# Engineering a minibinder against a YgjP-like metallopeptidase

The target is a bacterial protein containing a YgjP-like metallopeptidase domain.

Target sequence: MRTRKPPPRFVIRVRQKRRSALVGTHAAYKKHKETARELVHRKLTEHNAHYALAFGKVAIRNQRTRWGSCSKKGNLNFHYRIALLPEHLADYVIVHELCHLAEFNHSKKFWSLVAQTIPDHRARRKVLKGYTTRKT

Starting binder, 63 residues: QDEDEDDLIIFFTFDGQKYIIDINDGQAILFLDDGDDIFSYMVDDPSPEVKEAVEEAIREARQ

Here is the predicted structure of the unmutated complex.
Amino acid sequence: MRTRKPPPRFVIRVRQKRRSALVGTHAAYKKHKETARELVHRKLTEHNAHYALAFGKVAIRNQRTRWGSCSKKGNLNFHYRIALLPEHLADYVIVHELCHLAEFNHSKKFWSLVAQTIPDHRARRKVLKGYTTRKT
Amino acid sequence: QDEDEDDLIIFFTFDGQKYIIDINDGQAILFLDDGDDIFSYMVDDPSPEVKEAVEEAIREARQ
Repeated sequence: MRTRKPPPRFVIRVRQKRRSALVGTHAAYKKHKETARELVHRKLTEHNAHYALAFGKVAIRNQRTRWGSCSKKGNLNFHYRIALLPEHLADYVIVHELCHLAEFNHSKKFWSLVAQTIPDHRARRKVLKGYTTRKT
Repeated sequence: QDEDEDDLIIFFTFDGQKYIIDINDGQAILFLDDGDDIFSYMVDDPSPEVKEAVEEAIREARQ
């Protein structure tokens, strides 16, 4: 029996979003990309002294709505605007993604890991969300 | 082609799993849509079926 070619899309919704406050121009991305890369690697080294977790590739992106992401393979993405954040918010973004290397979820166990170095992560997350709604 | 045509966010469901495609500046990133609004899980090695679904979603989004 031949299986049918399956991208059965049960629901697909194409959305052109209005511009997010997080996405920058291509010029701004190129301008800040390497500074962000240096900051991210420095802070990963700093915080990973505590967590001691292995990670794969690190990429600096200009995605619309996400400060960071982690894959199951341990690859990490960070928005270039991390270089424009106050350091304590950048620290939170870094630690958030590092902890996904150990807990690929947002369970209480994940948040317990984050809290080991950033006990005020809820307050930092709240402030960080304000940065994603600002136009500049 | 050199404008905002690559600046798109696409939501789709395939095989019960919700996904987000974030296309910006010639780069496409596939996320699992788990309801978080500032962090997501990235899918960097999707199955052939998911890859095909992503390509079709992008084609449909671009007409």

The site includes the target's N-terminal strand (Phe10 to Gln16), a basic stretch of strands and loops (Arg61 to Asn77), and helices bearing Tyr92, His96, Arg125 and Leu128. Nothing here has been assayed: all structures and binding outcomes are computed predictions. Each mutant derives from, and is compared with, the best design so far, called the incumbent.

## Ile20Ala and Glu52Asp

With Ile20Ala and Glu52Asp in place, predicted binding is weaker than for the starting design, which remains the incumbent. Binder Ile20 only grazes target Arg66, and binder Glu52 has no consistent partner. The mutant cannot be placed reliably, so contacts do not explain the loss.

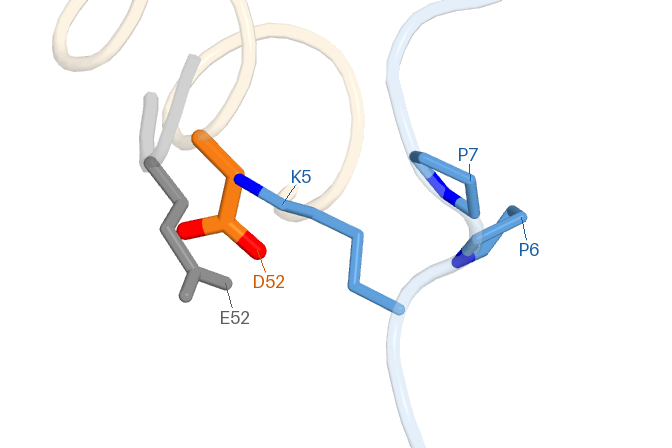
Glu52Asp is shown with the old side chain gray, the new one orange, and target Lys5, Pro6 and Pro7 blue. Dashes in these pictures mark polar contacts in a single prediction; only those that persist from model to model count as bonds in the text.

## Phe11Tyr and Tyr41Glu

Together, Phe11Tyr and Tyr41Glu are predicted to stabilize the complex, and both are kept. Position 11, in the binder's first strand, extends its backbone pairing from target Arg13 to Val14. Position 41 gives up target His100 and Asn105 but keeps Phe104 and forms a salt bridge with Lys72, plausibly suiting this basic loop.

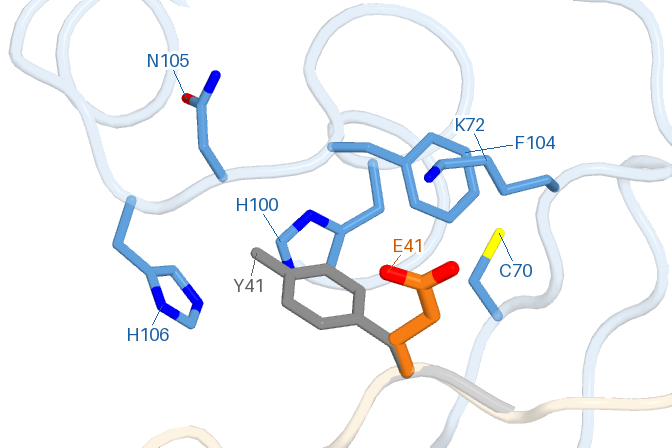
Tyr41Glu is shown with target Lys72, His100, Phe104 and Asn105.

## Met42Ser and Glu60Arg

The Met42Ser, Glu60Arg mutant is expected to bind more strongly and becomes the incumbent. Serine sacrifices methionine's packing on target Ser71, Asn75 and Asn77, but hydrogen-bonds to the Ser71 backbone and stays paired with Cys70. A small hydroxyl group may suit these polar surroundings. On the binder's second helix, Arg60 lies against target Phe10 as well as Ile12.

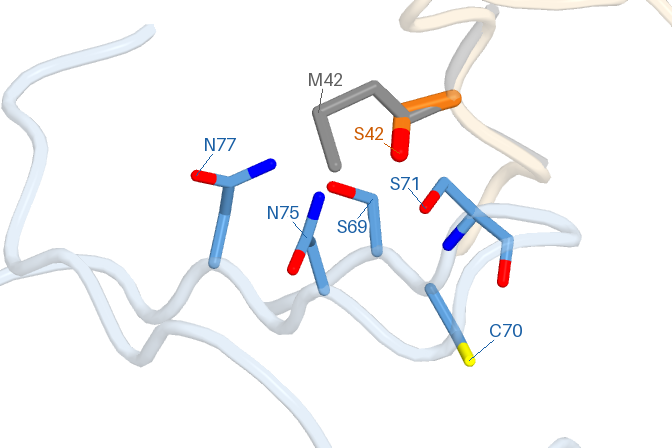
Met42Ser appears with target Cys70, Ser71, Asn75 and Asn77.

## Phe31Arg and Asp44Lys

With Phe31Arg and Asp44Lys, predicted affinity falls sharply, and neither is kept. In the incumbent, Phe31 rests against target Arg66 and Ser69, while Asp44 hydrogen-bonds to target Ser71 and Asn75. The mutant's position is uncertain, though repulsion between its new positive charges and the basic site is a reasonable guess.

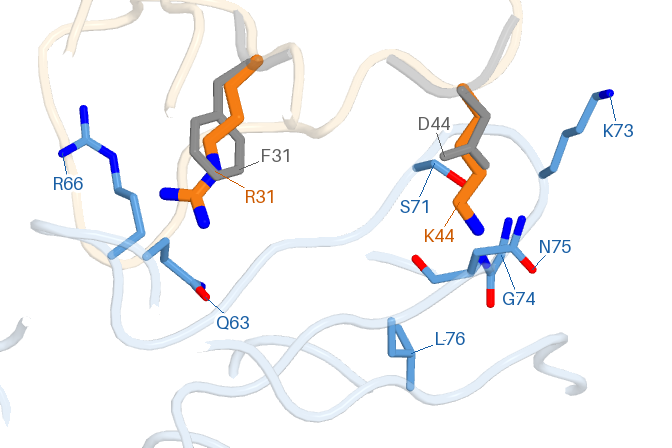
Phe31Arg and Asp44Lys are overlaid on the incumbent's pose, with target Arg66, Ser71, Lys73 and Asn75.

## Asp37Pro and Ser42Gly

With Asp37Pro and Ser42Gly in place, modelled binding is weaker, so the incumbent stands. Proline forfeits salt bridges to target Arg125 and Lys129, and glycine loses the hydrogen bond to target Ser71. Packing on target Ile12, Gln16 and Gln63 also diminishes. Either mutation could be responsible.

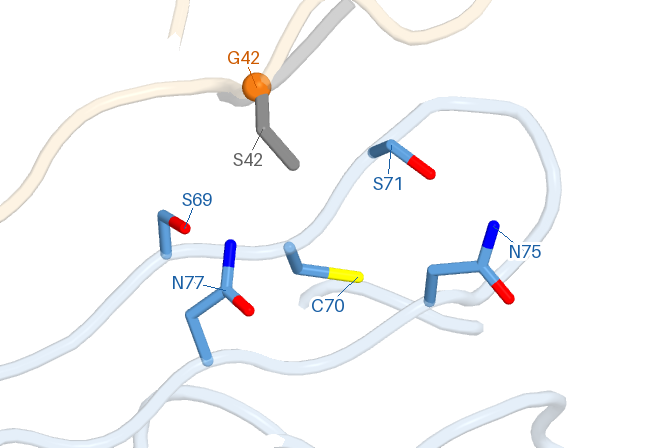
Ser42Gly is shown with target Ser69, Cys70 and Ser71.

## Asp15His and Asp44Tyr

The computed outcome of Asp15His and Asp44Tyr is a much less stable complex, and both are discarded. Binder Asp15 holds target Arg9 through backbone pairing and a salt bridge, whereas histidine hardly reaches it. Tyrosine at 44 hydrogen-bonds to target Lys57 instead of Ser71 and Asn75. Removing these carboxylates probably worsens the match to a basic surface.

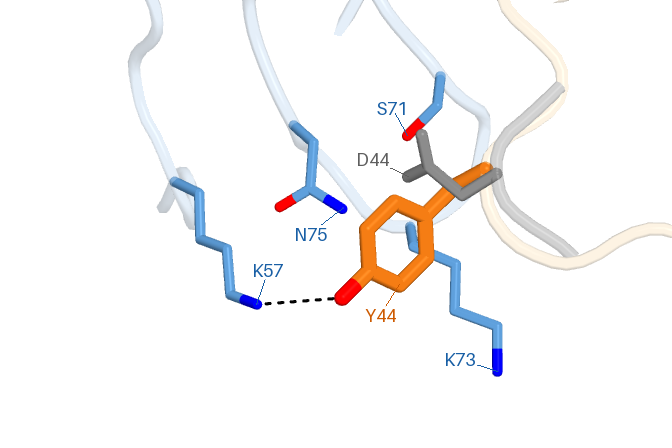
Asp44Tyr appears with target Lys57, Ser71, Lys73 and Asn75.

## Asp7Asn and Ile38Leu

The Asp7Asn, Ile38Leu mutant is predicted to bind more strongly and takes over as incumbent. Asparagine gives up a salt bridge to target Arg64. Leucine stays against target Trp67, Arg125, Leu128 and Lys129 but leaves Thr132. Although binder Asp22 gains a hydrogen bond to the target's Thr65 backbone, the contacts offer no clear explanation.

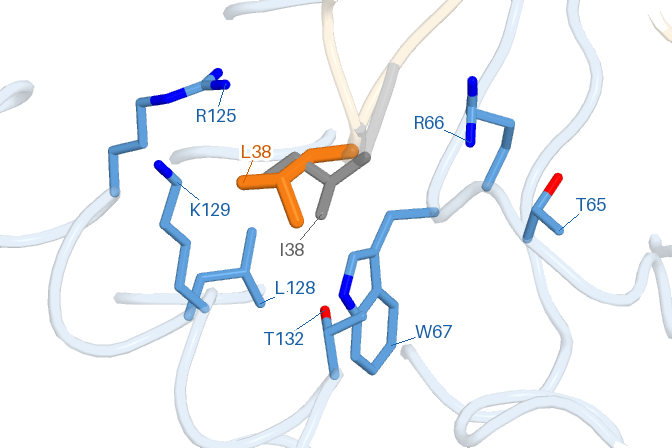
Ile38Leu is shown with target Trp67, Arg125, Leu128, Lys129 and Thr132.

## Tyr11Phe and Leu38Tyr

After Tyr11Phe and Leu38Tyr, affinity is expected to decrease, so neither is retained. Restoring phenylalanine removes the backbone pairing with target Val14. Tyrosine at 38 hydrogen-bonds to target Thr132 but loses Leu128, and binder Asp37 loses its salt bridge to target Arg125. The ring may fit here less well than an aliphatic side chain.

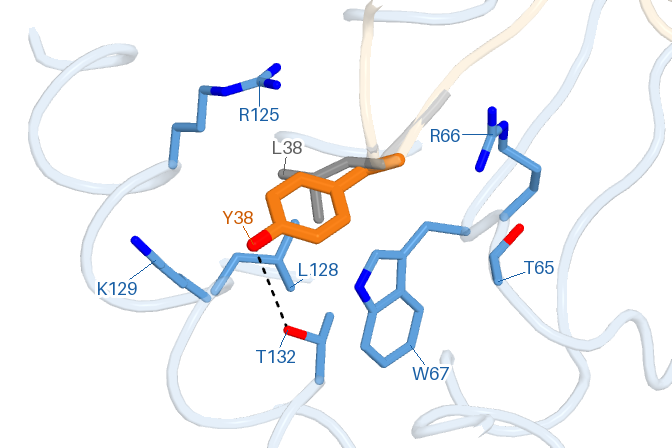
Leu38Tyr appears with target Trp67, Arg125, Leu128 and Thr132.

## Tyr11Trp, Phe12Ala, Ser40Gln and Ala61Asp

With Tyr11Trp, Phe12Ala, Ser40Gln and Ala61Asp in place, predicted binding is far weaker, and all are dropped. Tryptophan and glutamine preserve backbone pairing, and aspartate adds a salt bridge to target Arg15. Alanine, however, removes the ring that lay on target Ile12, and the binder's second helix loses contacts with target Arg9, Phe10 and Ile12. Disrupted hydrophobic packing is plausible, but no single cause is isolated.

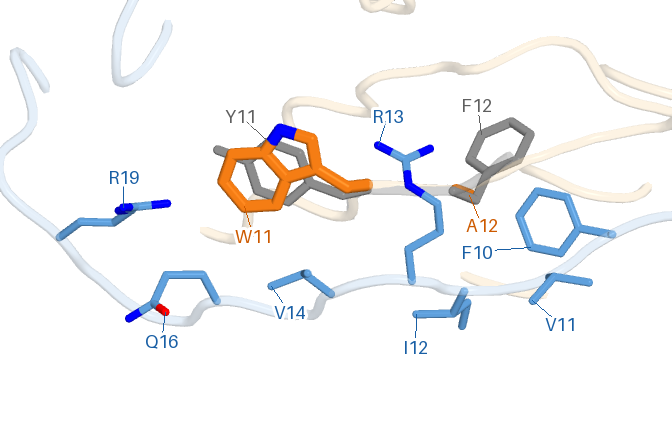
Tyr11Trp and Phe12Ala are shown with target Phe10, Ile12, Arg13 and Val14.

## Ile9Val and Ile29Met

Ile9Val and Ile29Met stabilize the modelled complex and are carried forward. Valine still touches target Arg64 and Thr65, although backbone pairing with Gln16 is lost. Methionine reaches beyond target Arg61 to Gln63 and Asn77, suggesting that a flexible, unbranched side chain follows this surface more closely.

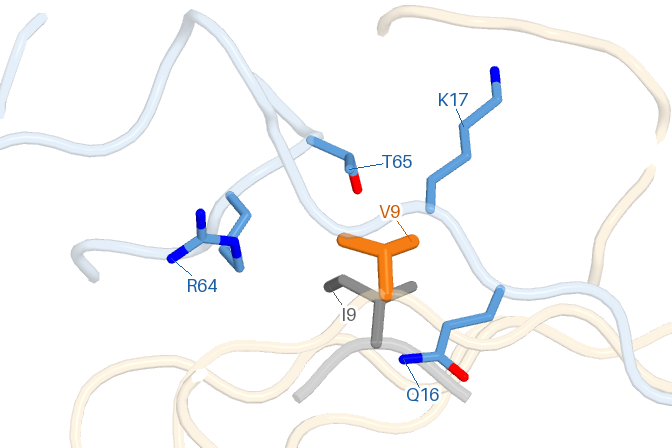
Ile9Val appears with target Gln16, Arg64 and Thr65.

## Leu8Trp and Asp45Met

The Leu8Trp, Asp45Met mutant is expected to bind much less strongly and is set aside. Tryptophan adds packing on target Val14, but methionine abandons a salt bridge to target Lys73 and finds no lasting partner. Binder Asn24 also loses its hydrogen bond to target Arg64. The polar losses may outweigh the added packing.

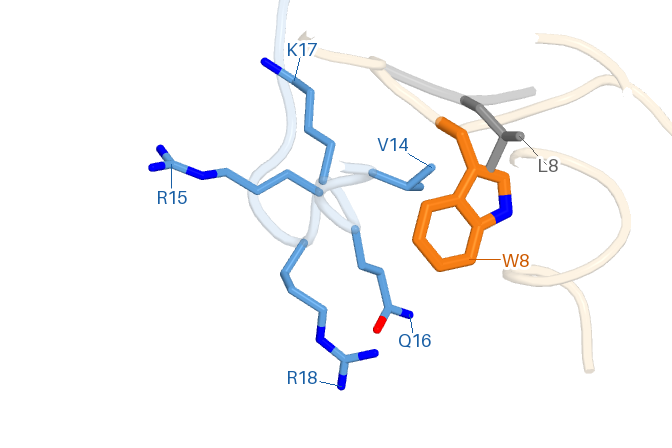
Leu8Trp is shown with target Val14, Arg15 and Gln16.

## Gln27Val and Ser40Gly

With Gln27Val and Ser40Gly, predicted affinity stays about the same, and the incumbent is retained. Either residue at 27 merely brushes target Gln63. Glycine loses serine's hydrogen bond to target Arg66 but preserves backbone pairing with Gly68 and Cys70, so the backbone may be this position's main contribution.

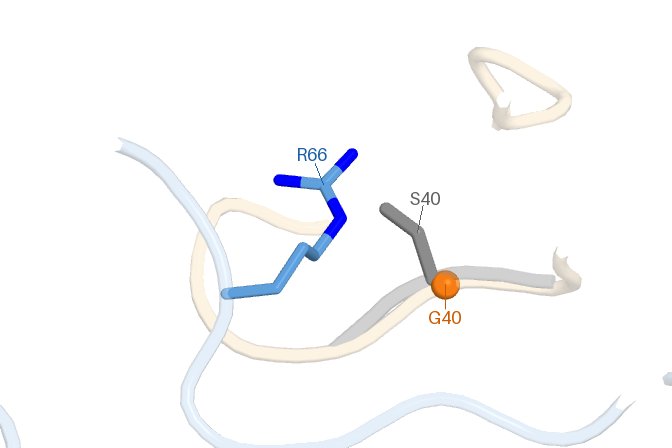
Ser40Gly appears with target Arg66.

## Leu8Ile and Val9Leu

With Leu8Ile and Val9Leu in place, computed binding is weaker, and neither is adopted. Position 8 loosens its contact with target Gln16, and position 9 loses target Thr65. Binder Asp22 and Asn24 also lose hydrogen bonds to the target's Thr65 backbone and Arg64, respectively. This loop seems sensitive even to conservative changes of shape.

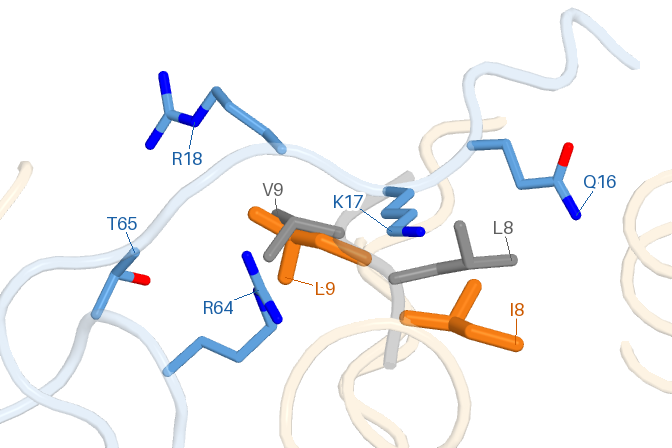
Leu8Ile and Val9Leu are shown with target Gln16, Lys17, Arg64 and Thr65.

## Val9Trp and Ala57Ile

The predicted outcome of Val9Trp and Ala57Ile is a less stable complex, leaving the incumbent in place. Tryptophan exchanges target Arg64 for Gln16 and Arg18. Isoleucine touches target Phe10 and Ile12, but binder Phe12 and Arg60 both lose their packing on the latter. Added bulk may displace existing contacts.

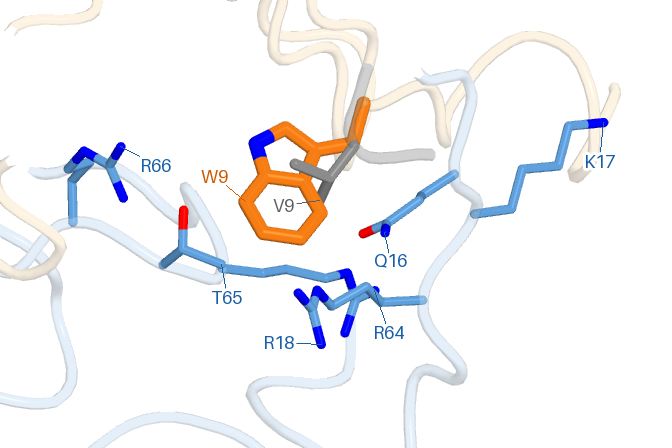
Val9Trp appears with target Gln16, Arg18, Arg64 and Thr65.

## Phe12Tyr and Asp22Arg

The Phe12Tyr, Asp22Arg mutant is predicted to bind far less strongly and is discarded. In the incumbent, Phe12 covers target Ile12, while Asp22 hydrogen-bonds to the target backbone at Arg64 and Thr65. No dependable bound structure emerges for the mutant. Arginine presumably cannot replace the carboxylate as a hydrogen-bond acceptor, though the added tyrosine hydroxyl could also contribute.

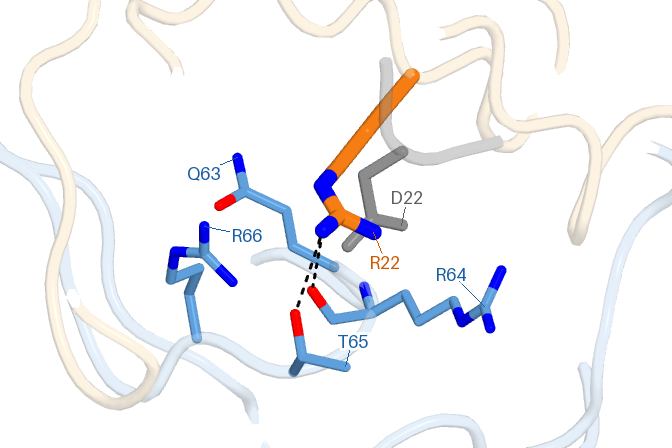
Asp22Arg is shown with target Gln63, Arg64, Thr65 and Arg66.

## Ile10Val, Phe31Tyr, Leu32Ile and Asp37Pro

After Ile10Val, Phe31Tyr, Leu32Ile and Asp37Pro, affinity is expected to increase, and all are kept. Valine settles against target Ile12, while neighboring binder residues gain backbone hydrogen bonds to target Arg13 and Gln16. Tyrosine preserves packing on target Arg66 and Ser69, and position 32 still has no regular partner.

Proline again removes the salt bridges to target Arg125 and Lys129, so these appear dispensable in this setting. That casts suspicion on Ser42Gly in the earlier proline mutant, although the backgrounds differ.

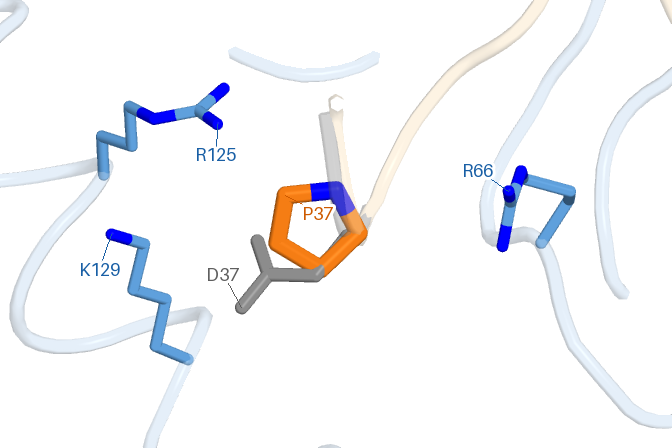
Asp37Pro appears with target Arg66, Arg125 and Lys129.

## The resulting design

This last mutant is the overall best, with predicted binding far stronger than at the start.

Final sequence: QDEDEDNLVVYFTFDGQKYIIDINDGQAMLYIDDGDPLFSESVDDPSPEVKEAVEEAIRRARQ

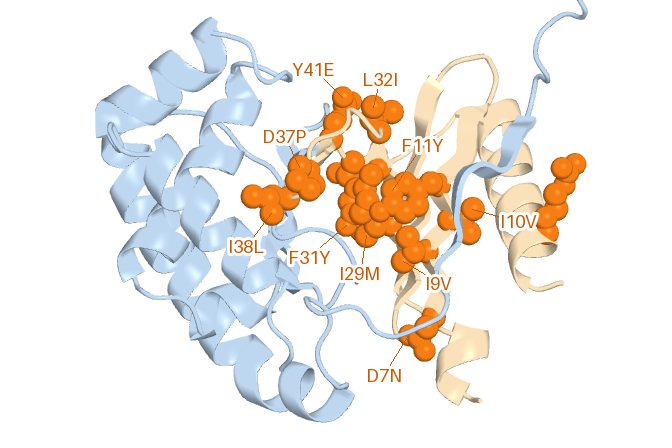
The whole complex shows the target in pale blue and the binder in pale orange, with side chains that differ from the start as orange spheres.

## What the target wants

Because mutations came in groups, individual preferences remain inferences. The predictions favor backbone pairing in two regions: binder residues 9 to 15 along the target's N-terminal strand, and binder residues 38 to 42 along target Trp67 to Cys70.

For packing, they favor a binder with compact valines at 9 and 10, tyrosine at 11, phenylalanine at 12, methionine at 29, an aromatic ring at 31 and leucine at 38. Binder Phe39 lies against target Tyr92, Val93, His96 and Leu128, but was never varied.

For polar contacts, they favor serine at binder position 42 and carboxylates at 15, 22, 41, 44 and 45, facing target Arg9, the Arg64 loop and the Ser71 to Asn75 segment. Every mutant that replaces one of these acids fares far worse, whereas those at 7 and 37 can be spared. The predictions argue against positive charge at binder positions 22, 31 or 44, extra bulk at 8 or 9, and removing the ring at 12.